Designing an antibody Fv against a Caulobacteraceae helix-turn-helix protein

The starting design is an antibody Fv set against a putative DNA-binding, helix-turn-helix domain protein from Caulobacteraceae. No binder here was made or assayed, and all structures and outcomes are computed.

Target: MLTPEAQRAGRGLLSWGVRELAAHAGVAWTTVSQFENGRPMRESTAAKIVAAFEANGVELISGDDRTGAVLTYARRRG

Starting design: VH: QVQLQESGPELVKPGASVKISCKASGYTFTIDNMSWVKQSNGKSLEWIGIILPRSGRTNYNQKFKGKATLTVDQASSTAYMQLNSLTSEDSAVYYCVRQEVHPNRPFYWGQGTTLTVSS VL: DIVLTQSPSSIYASLGERVTLTCKASQDIFNYLNWFQQKPGKSPKTLIYRASNLADGVPSRFSGGGSGQDYSLTISSLEFEDIGIYYCLQNVAQPPTFGGGTRLEIK

Structure prediction before any mutation:
């Protein structure tokens, strides 16, 4: 389940502002902002947010006692 | 170095199906996404869809839903696109395109697969 | 869908000339603008990603610029090998969309 904390973490990993996430997800930027301020988000809208992160290498973490985000990408050596 | 090797040219009859392959090398196949692009008449470029090889999740341009099906075989580092119910409008060159997701975000293109649908 | 309008549709220029191509988006694309070169009979080759980053192996005479809705590709000194069609692509909104292309030829 998408949480505000995981969404903010994912945006941080990608250096995305609220409007940039909204553009990637195809949702209104105010929906993104209001969710991070404690308003509920519809499941169908949350699915779009999750899909935008996944397409950009970010997996959102959801569990009973934890939430977060993980970025997977090819890392330069040296 | 990144290489995307597509299957060879196809000549098929209307109503048939075809499966085009794209074998990837020179990078970790499961990290970056694979997209497919149609080029008609040597000019018009249209995005067909994207597949995330790690999960198999796909997202299609609405125009190509029902026409194209994207899959991957992680073991062989190969992406596939199946095109169904072929018509002359499906005659085009089809590219697989790898996009680095982060931190490098350039696109890498396969050599293209020419599909000719003729009766 | 985000519309990308490329202009001009064709350029005829002399060797050594500075050439500028433009790509205008129908809405803000946050610098998720890519430029590709397609030489006759070849697949597209990435020149620029994220509006201004030069892809590996691309000559330094190529540069990208712009922001918001207005983007450009500049060739500082045209060379014979630069003949081909140039396309822009946005990859922020789904579906990703291409411009119609600019054909570049030598006078």
């Amino acid at each position: 389940m998408l949480t505000p904390e995981a969404q903010r973490a994912g945006r941080g990993l990608l250096s995305w502002g609220v409007r940039e996430l909204a553009a990637h997800a195809g949702v209104a930027w105010t929906t993104v902002s209001q969710f991070e301020n404690g308003r509920p988000m519809r499941e169908s809208t949350a699915a779009k947010i999750v899909a935008a992160f996944e397409a950009n290498g970010v997996e959102l973490i959801s569990g009973d006692d934890r939430t977060g985000a993980v970025l997977t990408y090819a890392r330069r050596r040296g | 170095q990144v290489q995307l090797q597509e299957s060879g040219p196809e000549l098929v009859k209307p109503g048939a199906s075809v499966k085009i392959s794209c074998k990837a090398s020179g990078y970790t196949f499961t990290i970056d996404n694979m997209s497919w692009v149609k080029q008609s008449n040597g000019k018009s470029l249209e995005w067909i869809g994207i597949i995330l090889p790690r999960s198999g999740r796909t997202n299609y341009n609405q125009k190509f839903k029902g026409k194209a099906t994207l899959t991957v075989d992680q073991a062989s580092s190969t992406a596939y696109m199946q095109l169904n119910s072929l018509t002359s409008e499906d005659s085009a060159v089809y590219y697989c395109v790898r996009q680095e997701v982060h931190p490098n975000r350039p696109f890498y293109w396969g050599q293209g697969t020419t599909l000719t649908v003729s009766s | 869908d985000i519309v990308l309008t490329q202009s001009p549709s064709s350029i005829y220029a002399s060797l050594g000339e500075r050439v500028t191509l433009t790509c205008k988006a129908s809405q803000d694309i946050f610098n998720y603008l890519n430029w590709f070169q397609q030489k006759p009979g070849k697949s597209p080759k990435t020149l620029i990603y994220r509006a201004s980053n030069l892809a590996d192996g691309v000559p330094s005479r190529f540069s990208g610029g712009g922001s918001g809705q207005d983007y450009s590709l500049t060739i500082s000194s045209l060379e014979f090998e630069d003949i081909g069609i140039y396309y822009c692509l946005q990859n922020v909104a789904q579906p990703p969309t291409f411009g119609g292309g600019t054909r570049l030829e030598i006078k």

Numbering is sequential along each chain, and binder residues are marked VH or VL. The VL loops lie against a helical patch around target E20 and H24, while the VH loops cover target E54 to N56 and L71 to A74. Each candidate is compared with the reference, the best design so far.

What happens when VH I31L, VH H102Y and VL Y32W are made together? VH I31 packs against target T72, Y73 and A74, and VH H102 against target L71 and Y73. VL Y32 hydrogen-bonds to target W16 and E20 and touches H24.

Prediction: Binding is improved, and this candidate becomes the reference. VH L31 keeps only target A74, VH Y102 retains both partners, and VL W32 packs against target W16 and H24 while hydrogen-bonding to E20 and H24. Larger rings may fill the interface better, though no single mutation can be credited.

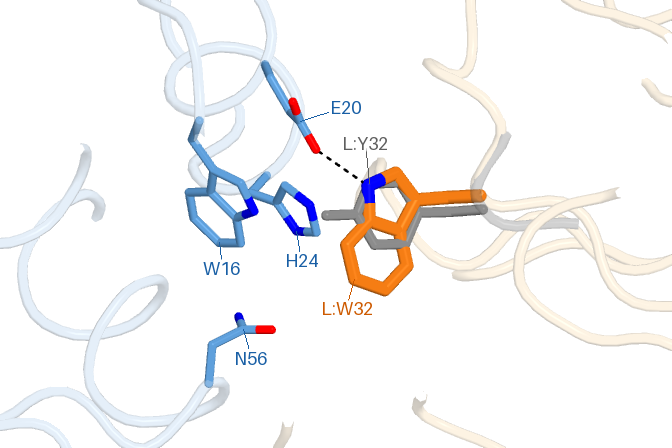
VL Y32W near target W16, E20, H24 and N56, with the old side chain gray, the new one orange and the target blue. Only one of the repeated predictions is pictured each time, with dashes for its possible hydrogen bonds; the text counts only contacts that most of the models share.

Does VH Y108W matter, given that the tyrosine has no lasting target contact?

Prediction: Binding is unchanged, and the reference stays. The tryptophan finds no steady partner either.

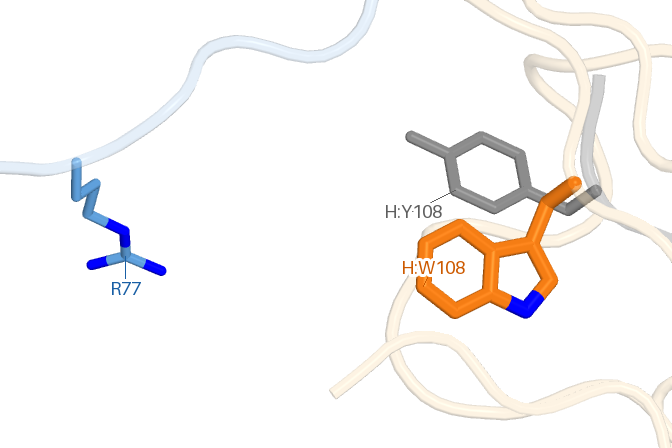
VH Y108W near target R77.

What about VH R57K with VH P106G? The arginine packs against target E54 and forms a salt bridge with it, while the proline makes no steady contact.

Prediction: The pair is expected to help and joins the reference. Lysine preserves the salt bridge, and glycine gains no partner. Glycine might relax CDR-H3, but the contacts leave the gain unexplained.

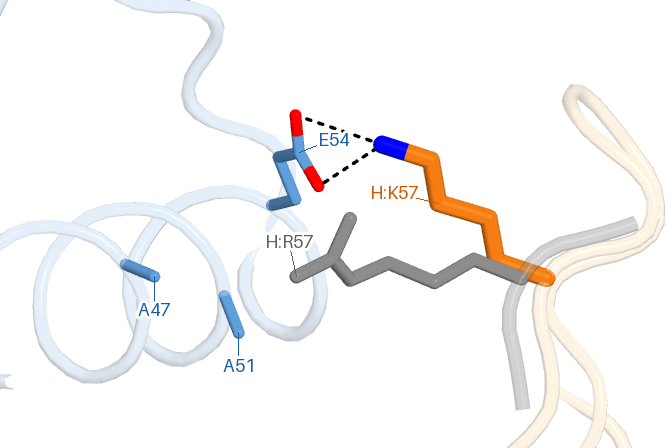
VH R57K near target A47, A51 and E54.

How does VH N33I fare, replacing an asparagine that hydrogen-bonds to the backbone of target A55?

Prediction: Binding is greatly reduced. Isoleucine packs against target A55 but cannot form that bond, probably leaving a backbone group unsatisfied. Contacts gained elsewhere do not compensate.

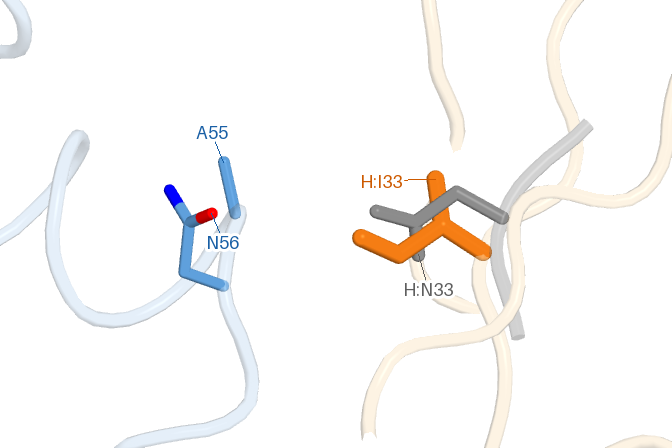
VH N33I near target A55 and N56.

What does VL F30M do, where the ring rests on target R19 and A23?

Prediction: Binding stays about the same, so phenylalanine remains. Methionine lies against target R19 and E20, suggesting that a long, nonpolar chain can substitute for the ring.

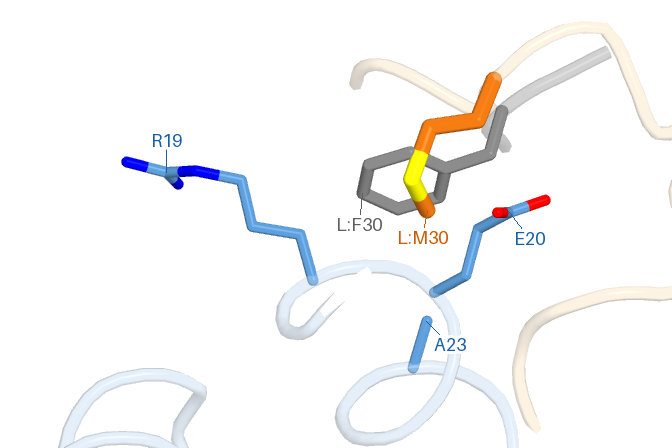
VL F30M near target R19, E20 and A23.

What if VH R54K, VH R105P and VL F30V are combined? VH R54 grazes target T72, VH R105 lies against the like-charged target R76, and VL F30 covers target R19 and A23.

Prediction: The combination is expected to hurt badly. Neither new VH residue holds a contact, and the valine reaches only target E20. Lost packing or a proline-constrained loop could be responsible.

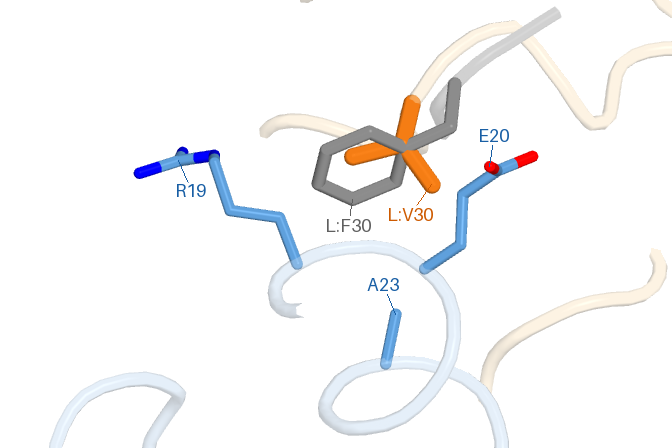
VL F30V near target R19, E20 and A23.

How does VH V101F turn out, enlarging a residue that sits against target N56?

Prediction: Binding is sharply reduced. The ring touches target A55 and N56, but the pose shifts, parting VH Y102 from target L14 and VH R105 from target R76. The space is probably too tight.

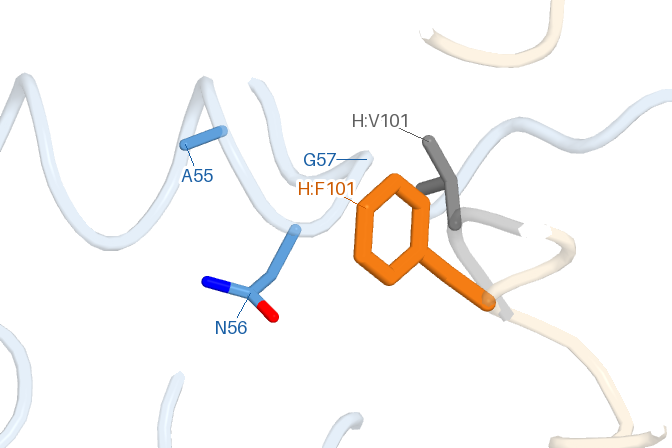
VH V101F near target A55, N56 and G57.

What follows from VH Y102V with VL V92Q? In the reference, the tyrosine contacts target L14, L71 and Y73, and the valine contacts target A23 and H24.

Prediction: Binding is greatly reduced, and no reliable pose emerges. Shrinking one packing residue and making another polar may weaken both sides of the interface, but the new contacts are unknown.

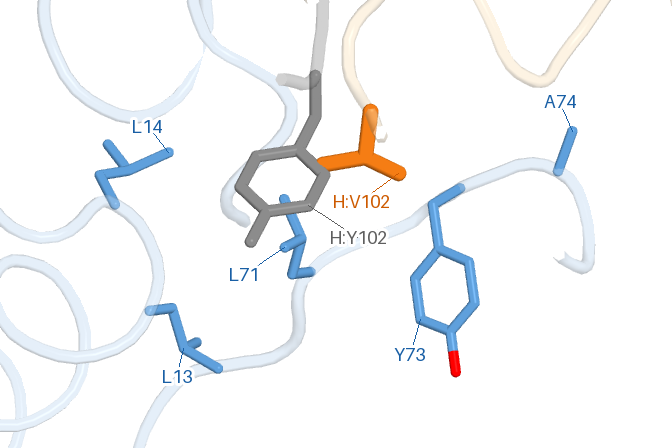
VH Y102V near target L14, L71 and Y73.

And VH N33V with VL F30E? These replace the hydrogen-bond partner of target A55 and the ring over target R19 and A23.

Prediction: This pair is expected to hurt severely, and its placement is uncertain. Valine, like isoleucine, cannot make the side-chain hydrogen bond, and glutamate might be repelled by target E20. Their effects cannot be separated.

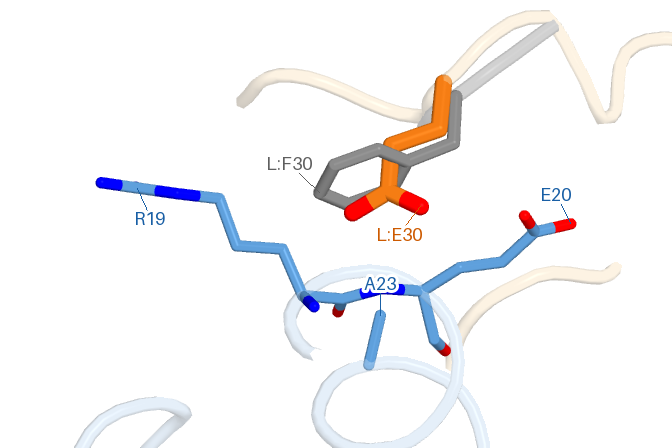
VL F30E, overlaid on the reference pose, near target R19, E20 and A23.

What do VH K57R, VH Y102R and VL W32L do together? The lysine pairs with target E54, and the tyrosine contacts target L14, L71 and Y73. The tryptophan packs against target W16 and H24 and hydrogen-bonds to E20.

Prediction: Binding is reduced by a wide margin. VH R57 keeps the salt bridge and VH R102 still reaches target L71 and Y73, but VL L32 only brushes target E20 and H24. Losing two aromatic rings is a plausible cause.

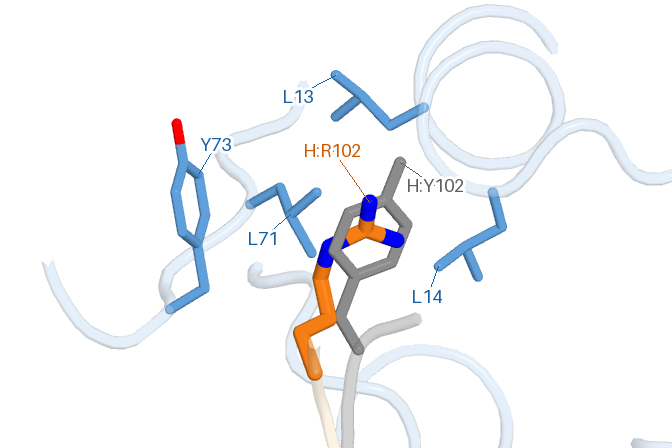
VH Y102R near target L14, L71 and Y73.

What is the effect of VH R105N, which removes a positive charge resting against target R76?

Prediction: Binding is essentially unchanged, and arginine stays. Asparagine has no steady contact, so lost packing may offset any relief from repulsion. VH R98 also now lies near target R76.

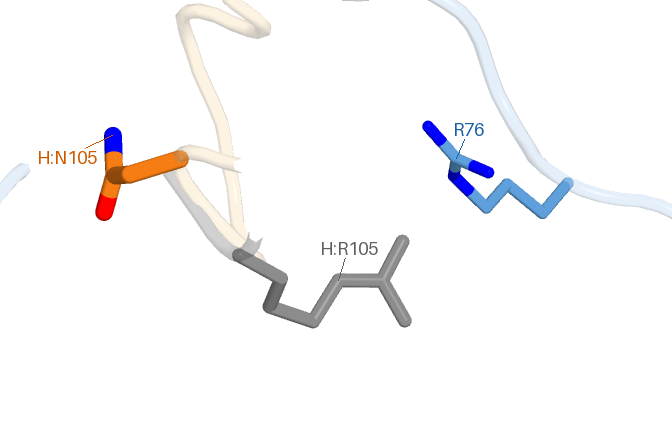
VH R105N near target R76.

How does VH V101A compare, trimming the side chain against target N56?

Prediction: No clear change in binding results, and valine is kept. Alanine still touches target N56, which gains a hydrogen bond from VH N104. The position seems to tolerate shrinking better than enlargement.

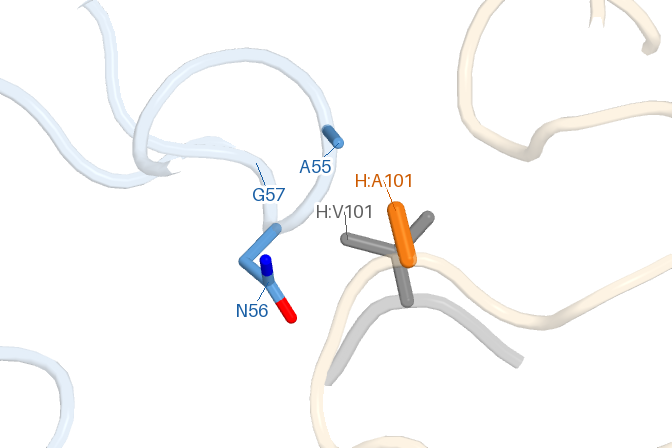
VH V101A near target A55, N56 and G57.

What happens with VH L31E, where leucine packs against target A74?

Prediction: Binding is reduced. Glutamate holds no contact despite target R76 and R77 nearby, and VH L52 leaves target A55. Nonpolar packing appears more useful here than negative charge.

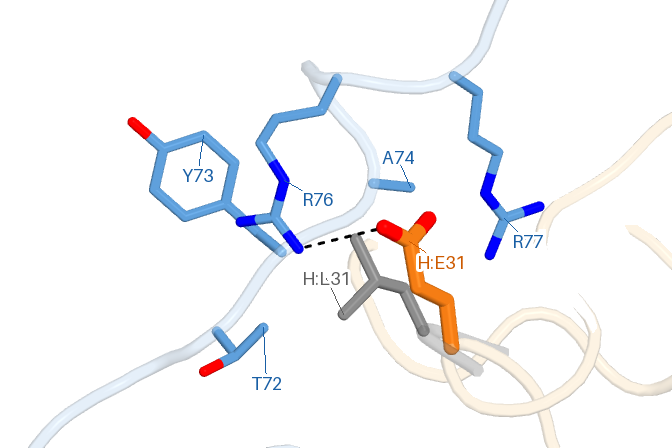
VH L31E near target Y73, A74, R76 and R77.

What about VL F30H, a different ring over target R19 and A23?

Prediction: The mutation is expected to hurt. Histidine touches target R19 and E20, just as the tolerated methionine does, so its greater polarity may be the difference.

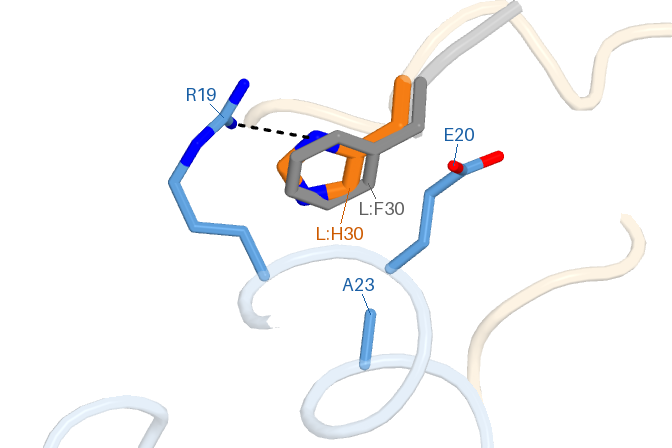
VL F30H near target R19, E20 and A23.

What does VL W32L do alone, replacing the ring that contacts target W16, E20 and H24?

Prediction: Binding is reduced. Leucine loses the hydrogen bond and barely reaches target E20 and H24, suggesting that this site needs a broad ring with a donor. The drop is smaller than in the earlier triple, so the accompanying VH mutations probably added to that loss.

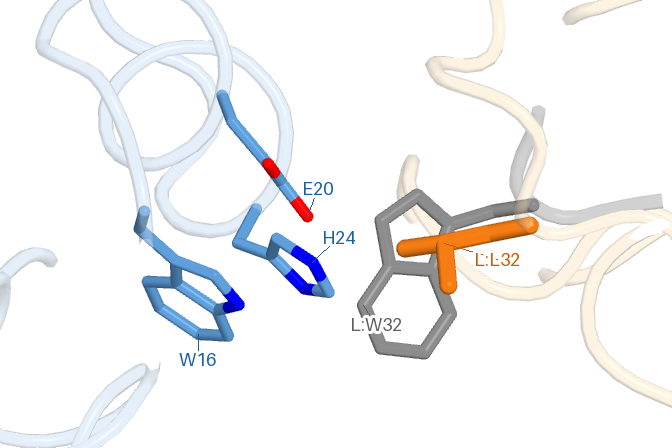
VL W32L near target W16, E20 and H24.

How does VL N91P fare, at a residue that only skims target H24?

Prediction: Binding is strongly reduced. Proline has no steady contact, and VL W32 parts from target W16 while VH Y102 and VH R105 also lose contacts. It may distort CDR-L3 and unsettle neighbouring loops.

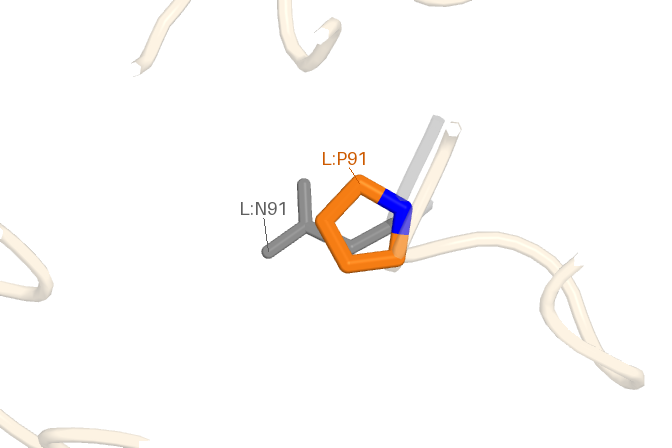
The VL N91P mutation.

What comes of VH Y102F, VH N104G and VL A93V? The tyrosine contacts target L14, L71 and Y73, the asparagine grazes target N56, and the alanine grazes target A23.

Prediction: A large reduction in binding follows. VH F102 keeps target L71 and Y73 but loses L14, the glycine has no contact, and the valine still only grazes target A23. These modest changes do not readily explain the drop.

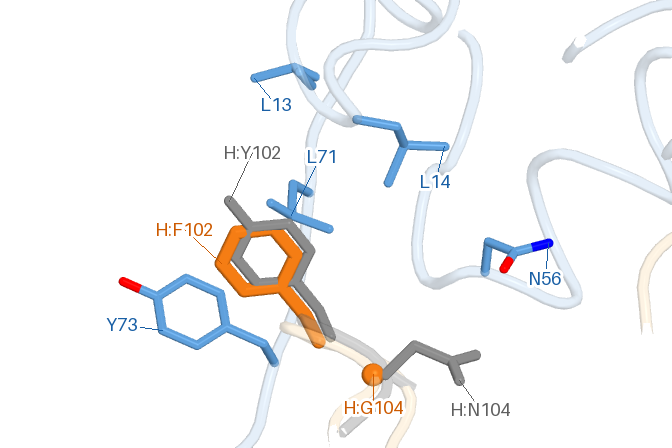
VH Y102F and VH N104G near target L14, N56, L71 and Y73.

Does VL P96Y make a difference, where proline has no steady target contact?

Prediction: Binding is improved, and the mutation is kept. Tyrosine has no steady contact either, but VL W32 and the backbone of VL V92 gain hydrogen bonds to target H24. VH K57 adds packing against target E54, while VH L52 leaves target A55. The benefit is probably indirect, perhaps through a reshaped CDR-L3.

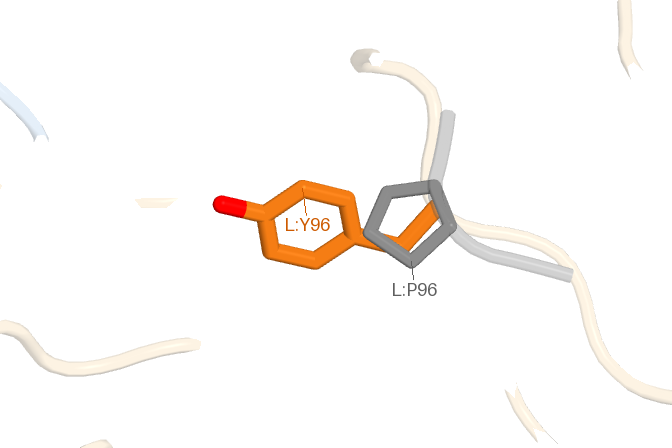
The VL P96Y mutation.

This candidate is the best overall, carrying VH I31L, R57K, H102Y and P106G with VL Y32W and P96Y. Its interface is confidently modelled, and predicted binding is greatly improved over the start.

Final design: VH: QVQLQESGPELVKPGASVKISCKASGYTFTLDNMSWVKQSNGKSLEWIGIILPRSGKTNYNQKFKGKATLTVDQASSTAYMQLNSLTSEDSAVYYCVRQEVYPNRGFYWGQGTTLTVSS VL: DIVLTQSPSSIYASLGERVTLTCKASQDIFNWLNWFQQKPGKSPKTLIYRASNLADGVPSRFSGGGSGQDYSLTISSLEFEDIGIYYCLQNVAQPYTFGGGTRLEIK

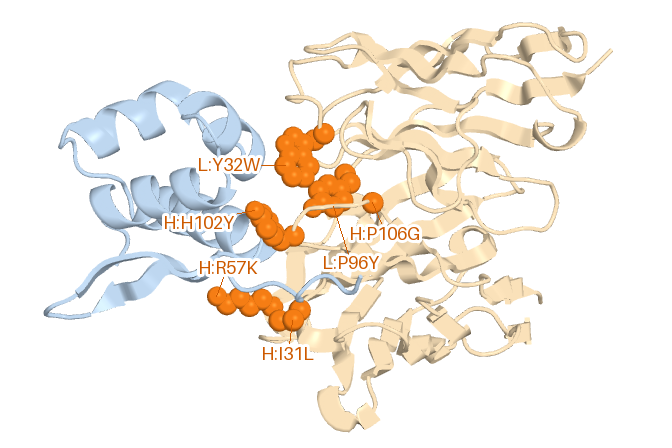
The final complex, with the target pale blue, the binder pale orange and the mutated side chains as orange spheres.

On the target's helical patch, the predictions favor tryptophan at VL 32, packing and hydrogen-bonding among target W16, E20 and H24. They also favor a sizeable nonpolar residue at VL 30, over target R19 and A23. VL V92 sits against target H24, apparently helped indirectly by VL Y96.

On the VH side, they favor asparagine at 33 for the target A55 backbone, a small residue at 101 beside target N56, and nonpolar packing at 31 against target A74. The best design also pairs VH K57 with target E54 and sets VH Y102 against target L71 and Y73, though neither position was varied alone.

The predictions argue against bulk at VH 101, losing the hydrogen bond at VH 33, glutamate at VH 31, histidine at VL 30, leucine at VL 32 and proline at VL 91.